Mutational analysis of a nanobody designed against a Rubritalea acyl-CoA thioester hydrolase

Target, acyl-CoA thioester hydrolase from Rubritalea (possibly a single domain): MKEFPVYERRVQFCDTDMARIVHFSKVLCMVEEAEHALLHDIGVPAVDRDGGFPKVHVEIDYRSPLRYRDIAAIQFRLLEVGSKSLSYGFRIYVGERLAAEGRITTVLIDMEGKSRVISDEWRQTLSEYVADWEDVGQLGA

Starting nanobody (VHH): EVQLVESGGGLVQAGGSLRLSCVASGITVDKRYMAWYRQPPGNERDWVATIGALSIKYADSVKGRFTVSRDNAKNTLYLQMNSLEPEDTATYYCWDLRLNIWGQGTLVTVSS

Predicted complex (target, then binder):
């Protein structure tokens, strides 16, 4: 079973708001960075001239704040390859501290925005990365 | 098969130093998000240190005394432990986040 590396990035000033923590919506941008890094590394483009994988469902729990200059470590794992959809789980850590966790679902669309079936070729590639979320390691657990 | 094998534990006097090793096989340690944990006798496993591609973090109890590092040529993760205290007595484990795998542990005993 293949796995995506933990995606690490430093919190930038522009990620934060007046509360001196990362704005809740910017946390989702960081998760998207991890998603795109995974898709790039395995050769299934998140967006190309034929369409893309927009997000259609997001669940997120904010467990503790992310602050300027923290290094966010994003555990990001493919959990299911549906007929037209991909489902992922994620956890965001600073050191051993859990900052956020959740799920996202994307759907493959064409250039007109209509959903389409994931090709057999992409399905074979993606299936090598599918994980059981219960088996995925947790820091601080 | 992926394995993590810890070594370097033993008996040491308070104030002393030890260096623990975690030799990996089946994976490359370079840039991996890995951690050291310890389990004191009769207690739960506690986090000690984490090392990633960018991150190095320590538990408050060991900060300034312990240093985590890796040697990519030897495919080995290290924990350098200085100024050891009796409270550092524990079995020390190496752990990999991606695969959720543990080593067998190596016992460190710090005598007063």
């Amino acid at each position: 079973m293949k796995e995506f590396p933990v995606y690490e990035r430093r919190v930038q000033f522009c990620d934060t708001d007046m509360a001196r923590i990362v704005h809740f919506s910017k946390v989702l941008c960081m998760v998207e960075e991890a998603e795109h890094a995974l898709l790039h590394d395995i050769g299934v483009p998140a967006v190309d001239r034929d369409g893309g994988f927009p997000k259609v469902h997001v669940e997120i729990d904010y467990r503790s704040p992310l602050r300027y200059r923290d290094i966010a470590a994003i555990q990001f794992r493919l959990l299911e390859v549906g007929s037209k959809s991909l489902s992922y789980g994620f956890r965001i850590y600073v050191g051993e501290r859990l900052a956020a966790e959740g799920r996202i679902t994307t759907v493959l669309i064409d250039m007109e925005g209509k959903s389409r079936v994931i090709s057999d070729e992409w399905r074979q590639t993606l299936s090598e990365y599918v994980a059981d979320w219960e088996d995925v390691g947790q820091l601080g657990a | 098969e992926v394995q993590l094998v810890e070594s370097g534990g033993g008996l040491v006097q308070a104030g002393g130093s030890l260096r623990l090793s975690c030799v990996a096989s089946g994976i490359t340690v370079d840039k991996r998000y890995m951690a050291w944990y310890r389990q004191p006798p009769g207690n739960e496993r506690d986090w000690v240190a984490t090392i990633g591609a960018l991150s190095i973090k320590y538990a408050d109890s060991v900060k300034g005394r312990f240093t985590v590092s890796r040697d990519n040529a030897k495919n080995t993760l290290y924990l350098q432990m200085n100024s050891l205290e009796p409270e550092d007595t524990a079995t020390y484990y190496c752990w990999d986040l991606r695969l959720n795998i543990w080593g067998q542990g190596t016992l460190v005993t710090v005598s007063s």

The site comprises the target's N-terminal segment (Met1 to Arg10), strand residues between Ile71 and Arg77, the Tyr93 to Glu96 stretch and the C-terminal tail (Asp135 to Gly140). Initially, the binder's CDR2 hydrogen-bonds to target Glu8, its CDR1 Tyr33 rests on target Val6, Glu8, Ala73 and Leu139, and its CDR3 reaches both terminal segments. Each chain is numbered sequentially, without an antibody scheme. All structures and outcomes here are computational predictions, and real binding may differ.

1. R98G is a better predicted binder than the starting design. In CDR3, Arg98 lies against target Glu3, Phe4 and Pro5 and hydrogen-bonds to the Glu3 backbone. Glycine gives these up, and its own backbone bonds to target Arg77. Binder Arg32 also gains a salt bridge with Glu3, and binder Leu54 reaches target Arg9, suggesting that the interface resettles without the long side chain. This candidate becomes the baseline.

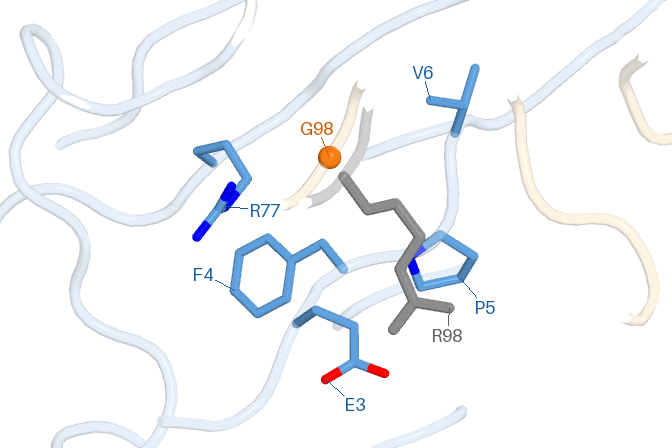
R98G, with the old side chain in gray, the new residue in orange and target Glu3, Phe4, Pro5 and Arg77 in blue. Each close-up shows one of several predicted models, with close polar atoms joined by dashes; the text follows the consensus of the predictions, so the two can differ.

2. With G98N/N100P, predicted affinity rises. Binder Asn98 trades the Arg77 bond for contact with target Glu3 and hydrogen bonds to Gln75 and the Phe4 backbone, as suits an amide that can both donate and accept. Binder Pro100 only grazes target Asp135, losing the asparagine's bond to that backbone and its packing on Val136 and Gly137. Binder Tyr37 and Leu97 gain contact with target Leu139 and Gln75, respectively, although binder Asp96 nears the like-charged Glu3. Neither mutation is isolated here, and both are carried forward.

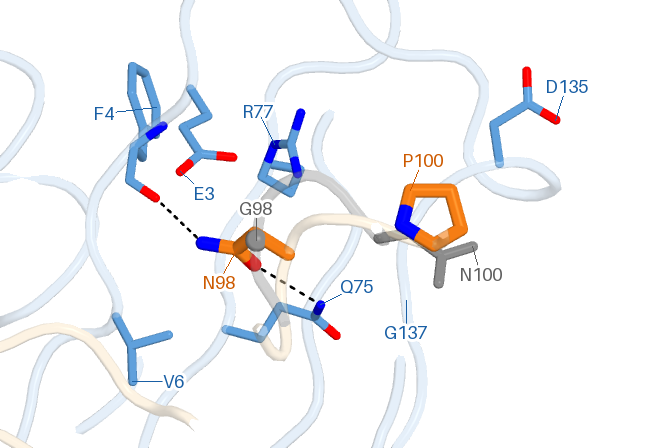
G98N/N100P with target Glu3, Phe4, Gln75, Arg77, Asp135 and Gly137.

3. Y33E/A35N/N98Q comes out far behind in the prediction and is not kept. No reliable binding pose emerges. In the baseline, binder Tyr33 covers a largely nonpolar patch and bonds to the target Gly95 backbone, while binder Ala35 brushes target Leu139. Glutamate would replace the ring with a negative charge near target Glu8. That is a plausible cost, but it cannot be separated from the effects of enlarging residues 35 and 98.

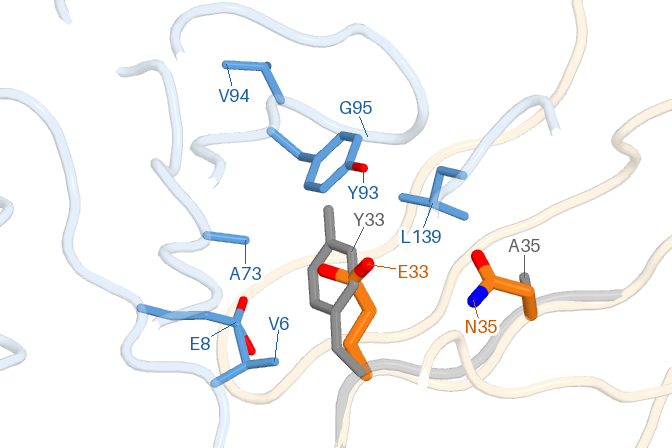
Y33E/A35N overlaid on the baseline pose, with target Val6, Glu8, Ala73, Gly95 and Leu139.

4. T50I is a much poorer predicted binder, and the baseline stands. Thr50 in CDR2 makes only marginal contact with target Gly95 and Glu96, yet exchanging it for the larger, nonpolar isoleucine leaves the nanobody without a convincing placement. The contacts do not explain so large an effect.

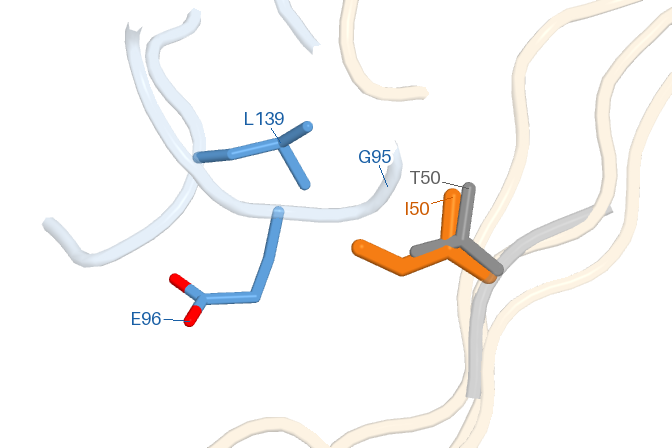
T50I overlaid on the baseline pose, with target Gly95, Glu96 and Leu139.

5. A53D leaves predicted affinity about the same. This CDR2 residue bonds to target Glu8 through its backbone both before and after, which may explain why an added negative charge makes little difference. The baseline retains Ala53.

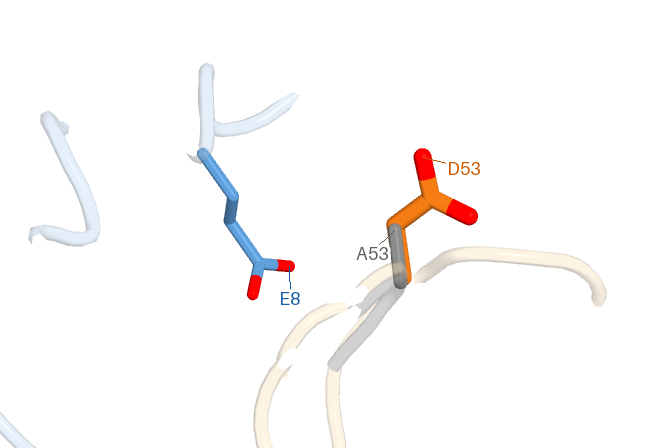
A53D with target Glu8.

6. For L54Y/W95T/L97S, predicted affinity falls steeply. In the baseline, binder Leu54 rests on target Glu8 and Ile71. Trp95 and Leu97 in CDR3 cover the target's Gly137 to Leu139, with Leu97 also reaching Gln75 and Tyr93. Small polar residues would probably forfeit much of this CDR3 packing, although the candidate has no dependable pose and the tyrosine may contribute. It is discarded.

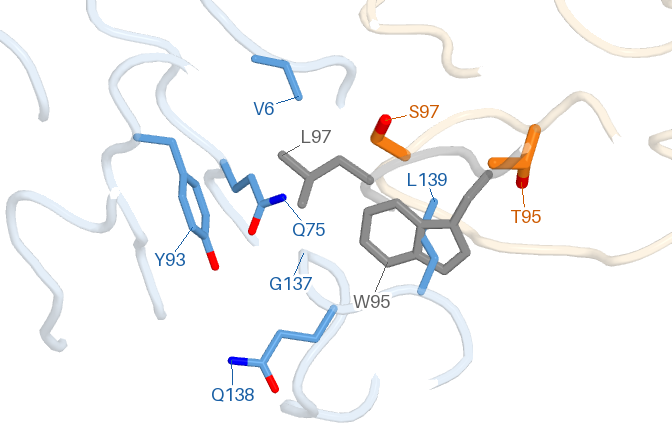
W95T/L97S with target Gln75, Tyr93, Gly137, Gln138 and Leu139.

7. R32H/T50I/A53D comes out ahead in the prediction and becomes the baseline. His32 in CDR1 replaces the salt bridge to target Glu3 with a hydrogen bond and packing, while binder Asn98 loses its Glu3 contact. In CDR2, Ile50 settles against target Gly95 and Glu96, Asp53 keeps the backbone bond to Glu8, and Lys57 gains a salt bridge with Glu96. Binder Pro100 gains contact with target Val136. Since T50I alone is strongly unfavorable and A53D alone is neutral, the effect of isoleucine appears to depend on the accompanying mutations.

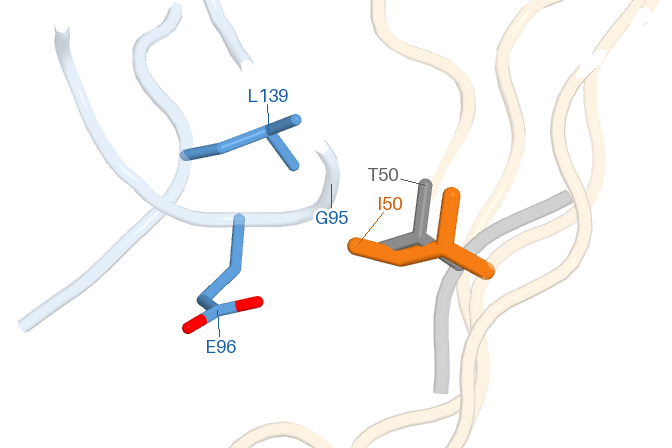
T50I with target Gly95, Glu96 and Leu139.

8. G52N makes a far poorer predicted binder and is dropped. Binder Gly52 lightly touches target Glu8, just before the CDR2 residues that bond to it, and with asparagine the pose becomes uncertain. There may be no room for a side chain, or the loop may need a backbone shape that favors glycine.

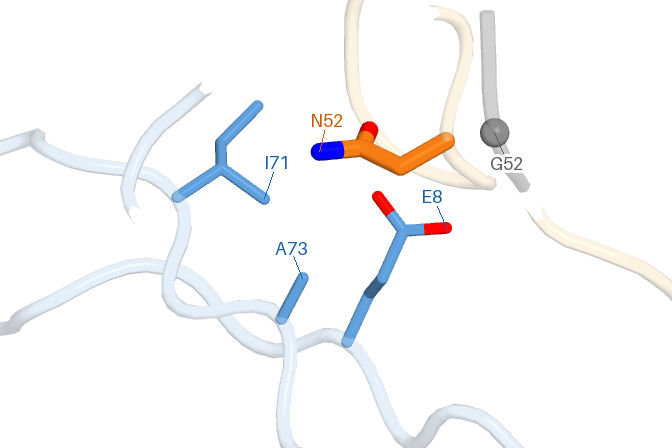
G52N overlaid on the baseline pose, with target Glu8, Ile71 and Ala73.

9. With K31H/S55K, predicted affinity falls sharply, so neither mutation is kept. The complex is no longer well defined. Lys31 in CDR1 has no consistent target contact, whereas Ser55 in CDR2 bonds to target Glu8 through backbone and side chain. Lysine complements the glutamate's charge but may be too long to replace the hydroxyl, though an effect of K31H cannot be excluded.

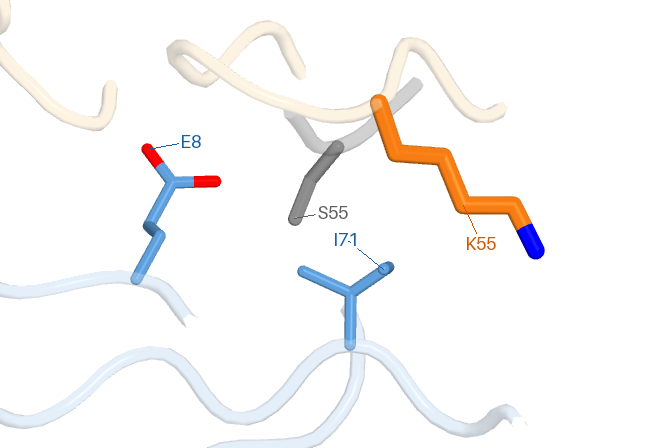
S55K with target Glu8 and Ile71.

10. L99A comes out far behind the baseline in the prediction. Leu99 in CDR3 leans on target Glu3, and the alanine candidate yields no trustworthy pose. The larger side chain may provide useful surface or help shape the loop. Leucine stays.

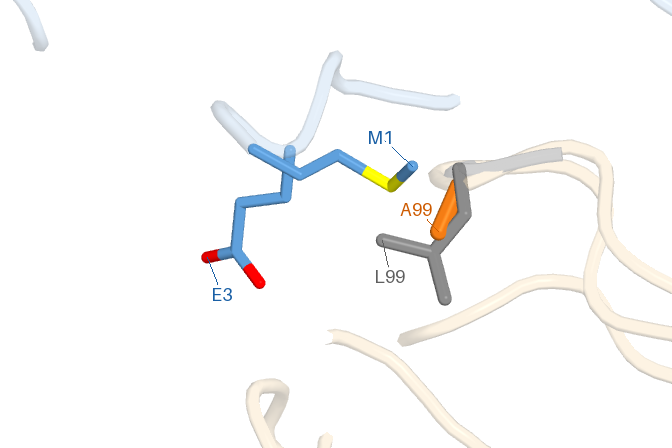
L99A overlaid on the baseline pose, with target Met1 and Glu3.

11. S55A/K57D/N98G is a much poorer predicted binder and is set aside. The mutations remove the hydroxyl bonded to target Glu8, reverse the charge paired with target Glu96 and delete the amide bonded to the target Phe4 backbone. Any or all of these changes could account for the lack of a reliable pose.

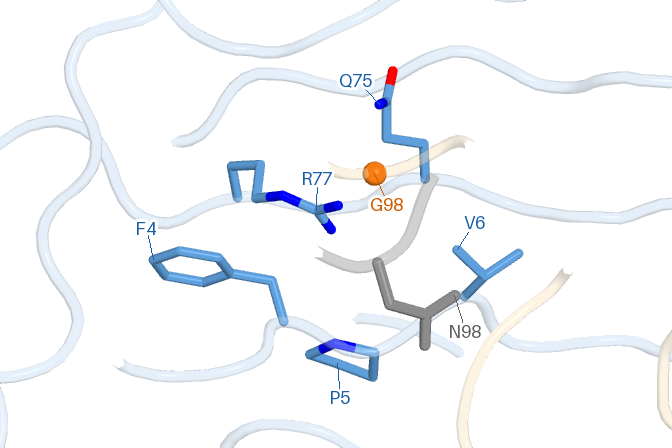
N98G overlaid on the baseline pose, with target Phe4, Val6, Gln75 and Arg77.

12. With P100N, which restores the starting residue, predicted affinity rises. Pro100 in CDR3 sits against target Val136 and Gly137. Asparagine keeps the Gly137 contact and recovers the hydrogen bond to the Asp135 backbone, a likely source of the gain because proline has no donor. Binder Leu54 also picks up target Arg9, while binder Leu97 and Leu99 lose target Gln75 and Glu3, respectively. This is the new baseline.

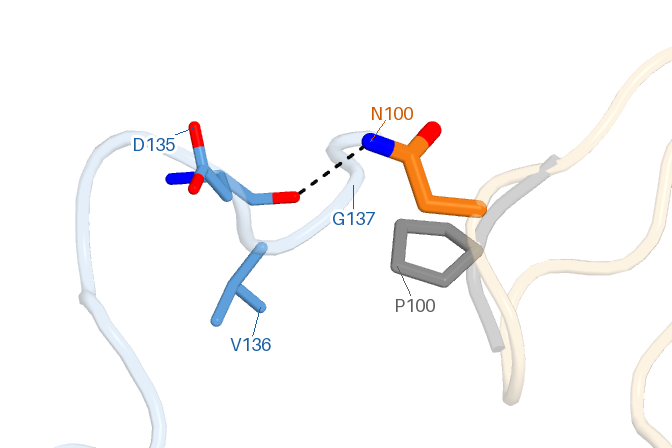
P100N with target Asp135, Val136 and Gly137.

13. I27D comes out far behind in the prediction and is not adopted. Ile27 in CDR1 only skims target Met1, too little to explain why the aspartate candidate cannot be placed with confidence. A charge here might disturb the hydrophobic packing that supports CDR1 itself.

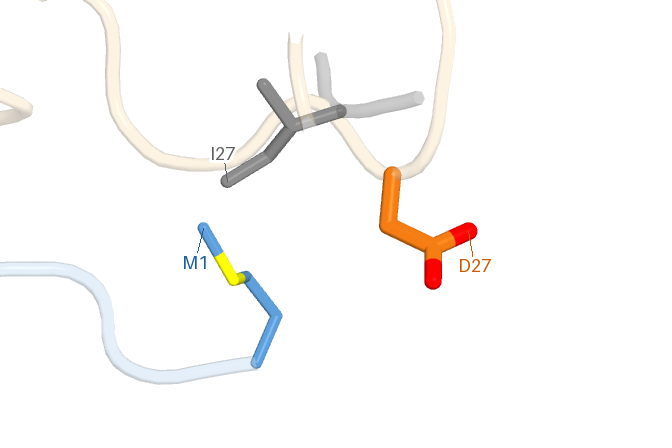
I27D overlaid on the baseline pose, with target Met1.

14. L54Y is a poorer predicted binder. The CDR2 tyrosine preserves the backbone bond to target Glu8 and the packing on Glu8 and Ile71, but loses Arg9. Binder Asn98 gains a backbone-to-backbone bond with target Phe4, and binder Leu99 regains target Glu3, without making up the difference. Leucine seems to fit this surface better than a broad ring and is retained.

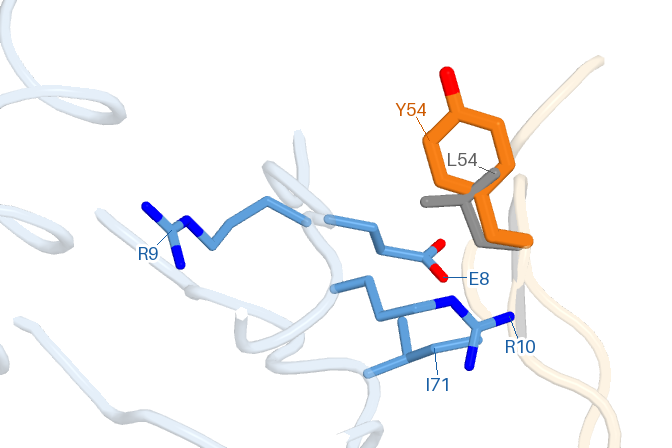
L54Y with target Glu8, Arg9, Arg10 and Ile71.

15. For N98S, predicted affinity falls by a wide margin, and the baseline is unchanged. Binder Asn98 bonds to the target Phe4 backbone and contacts Val6. Serine instead bonds through its backbone to target Arg77, as glycine does in the first candidate, and binder Leu54 loses target Arg9. Serine may be too short to stand in for the amide.

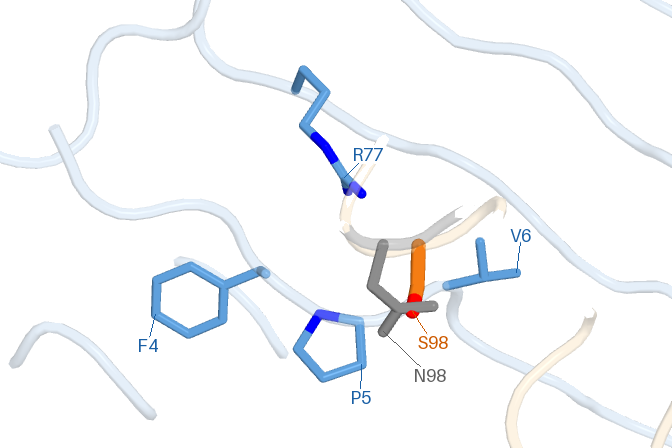
N98S with target Phe4, Pro5, Val6 and Arg77.

Candidate 12 is the best overall. It differs from the starting design by R32H/T50I/A53D/R98N and is a far better predicted binder, with a confidently modelled interface.

Final nanobody: EVQLVESGGGLVQAGGSLRLSCVASGITVDKHYMAWYRQPPGNERDWVAIIGDLSIKYADSVKGRFTVSRDNAKNTLYLQMNSLEPEDTATYYCWDLNLNIWGQGTLVTVSS

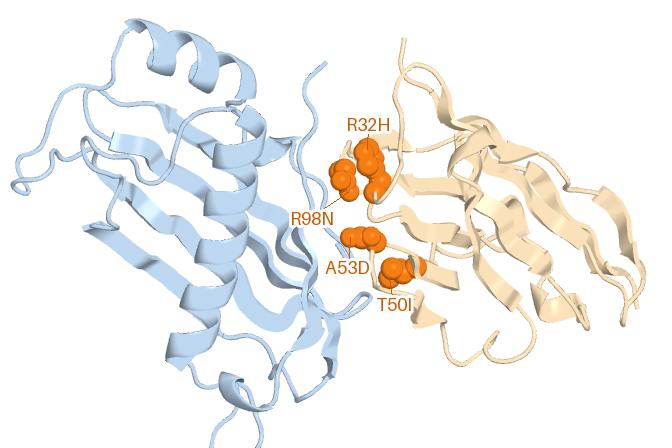
The final complex, with the target in pale blue, the binder in pale orange and side chains that differ from the start as orange spheres.

The predictions favor a CDR2 that holds target Glu8 through the backbone of residues 53 to 55, with glycine at 52, leucine at 54, serine at 55 and either alanine or aspartate at 53. Binder Ile50 and Lys57 meet target Gly95 and Glu96, though isoleucine is favored only in combination with His32 and Asp53. In CDR3, asparagines at 98 and 100 suit the target backbone at Phe4 and Asp135. Binder Tyr33, Trp95 and Leu97 supply aromatic and aliphatic bulk over target Val6, Ala73 and the C-terminal tail, although their importance, like that of Ser55 and Lys57, is inferred from contacts and combined mutations. The predictions argue against shortening binder residues 98 or 99, enlarging 52 or 54, or placing an acid at 27, and probably also at 33 or 57.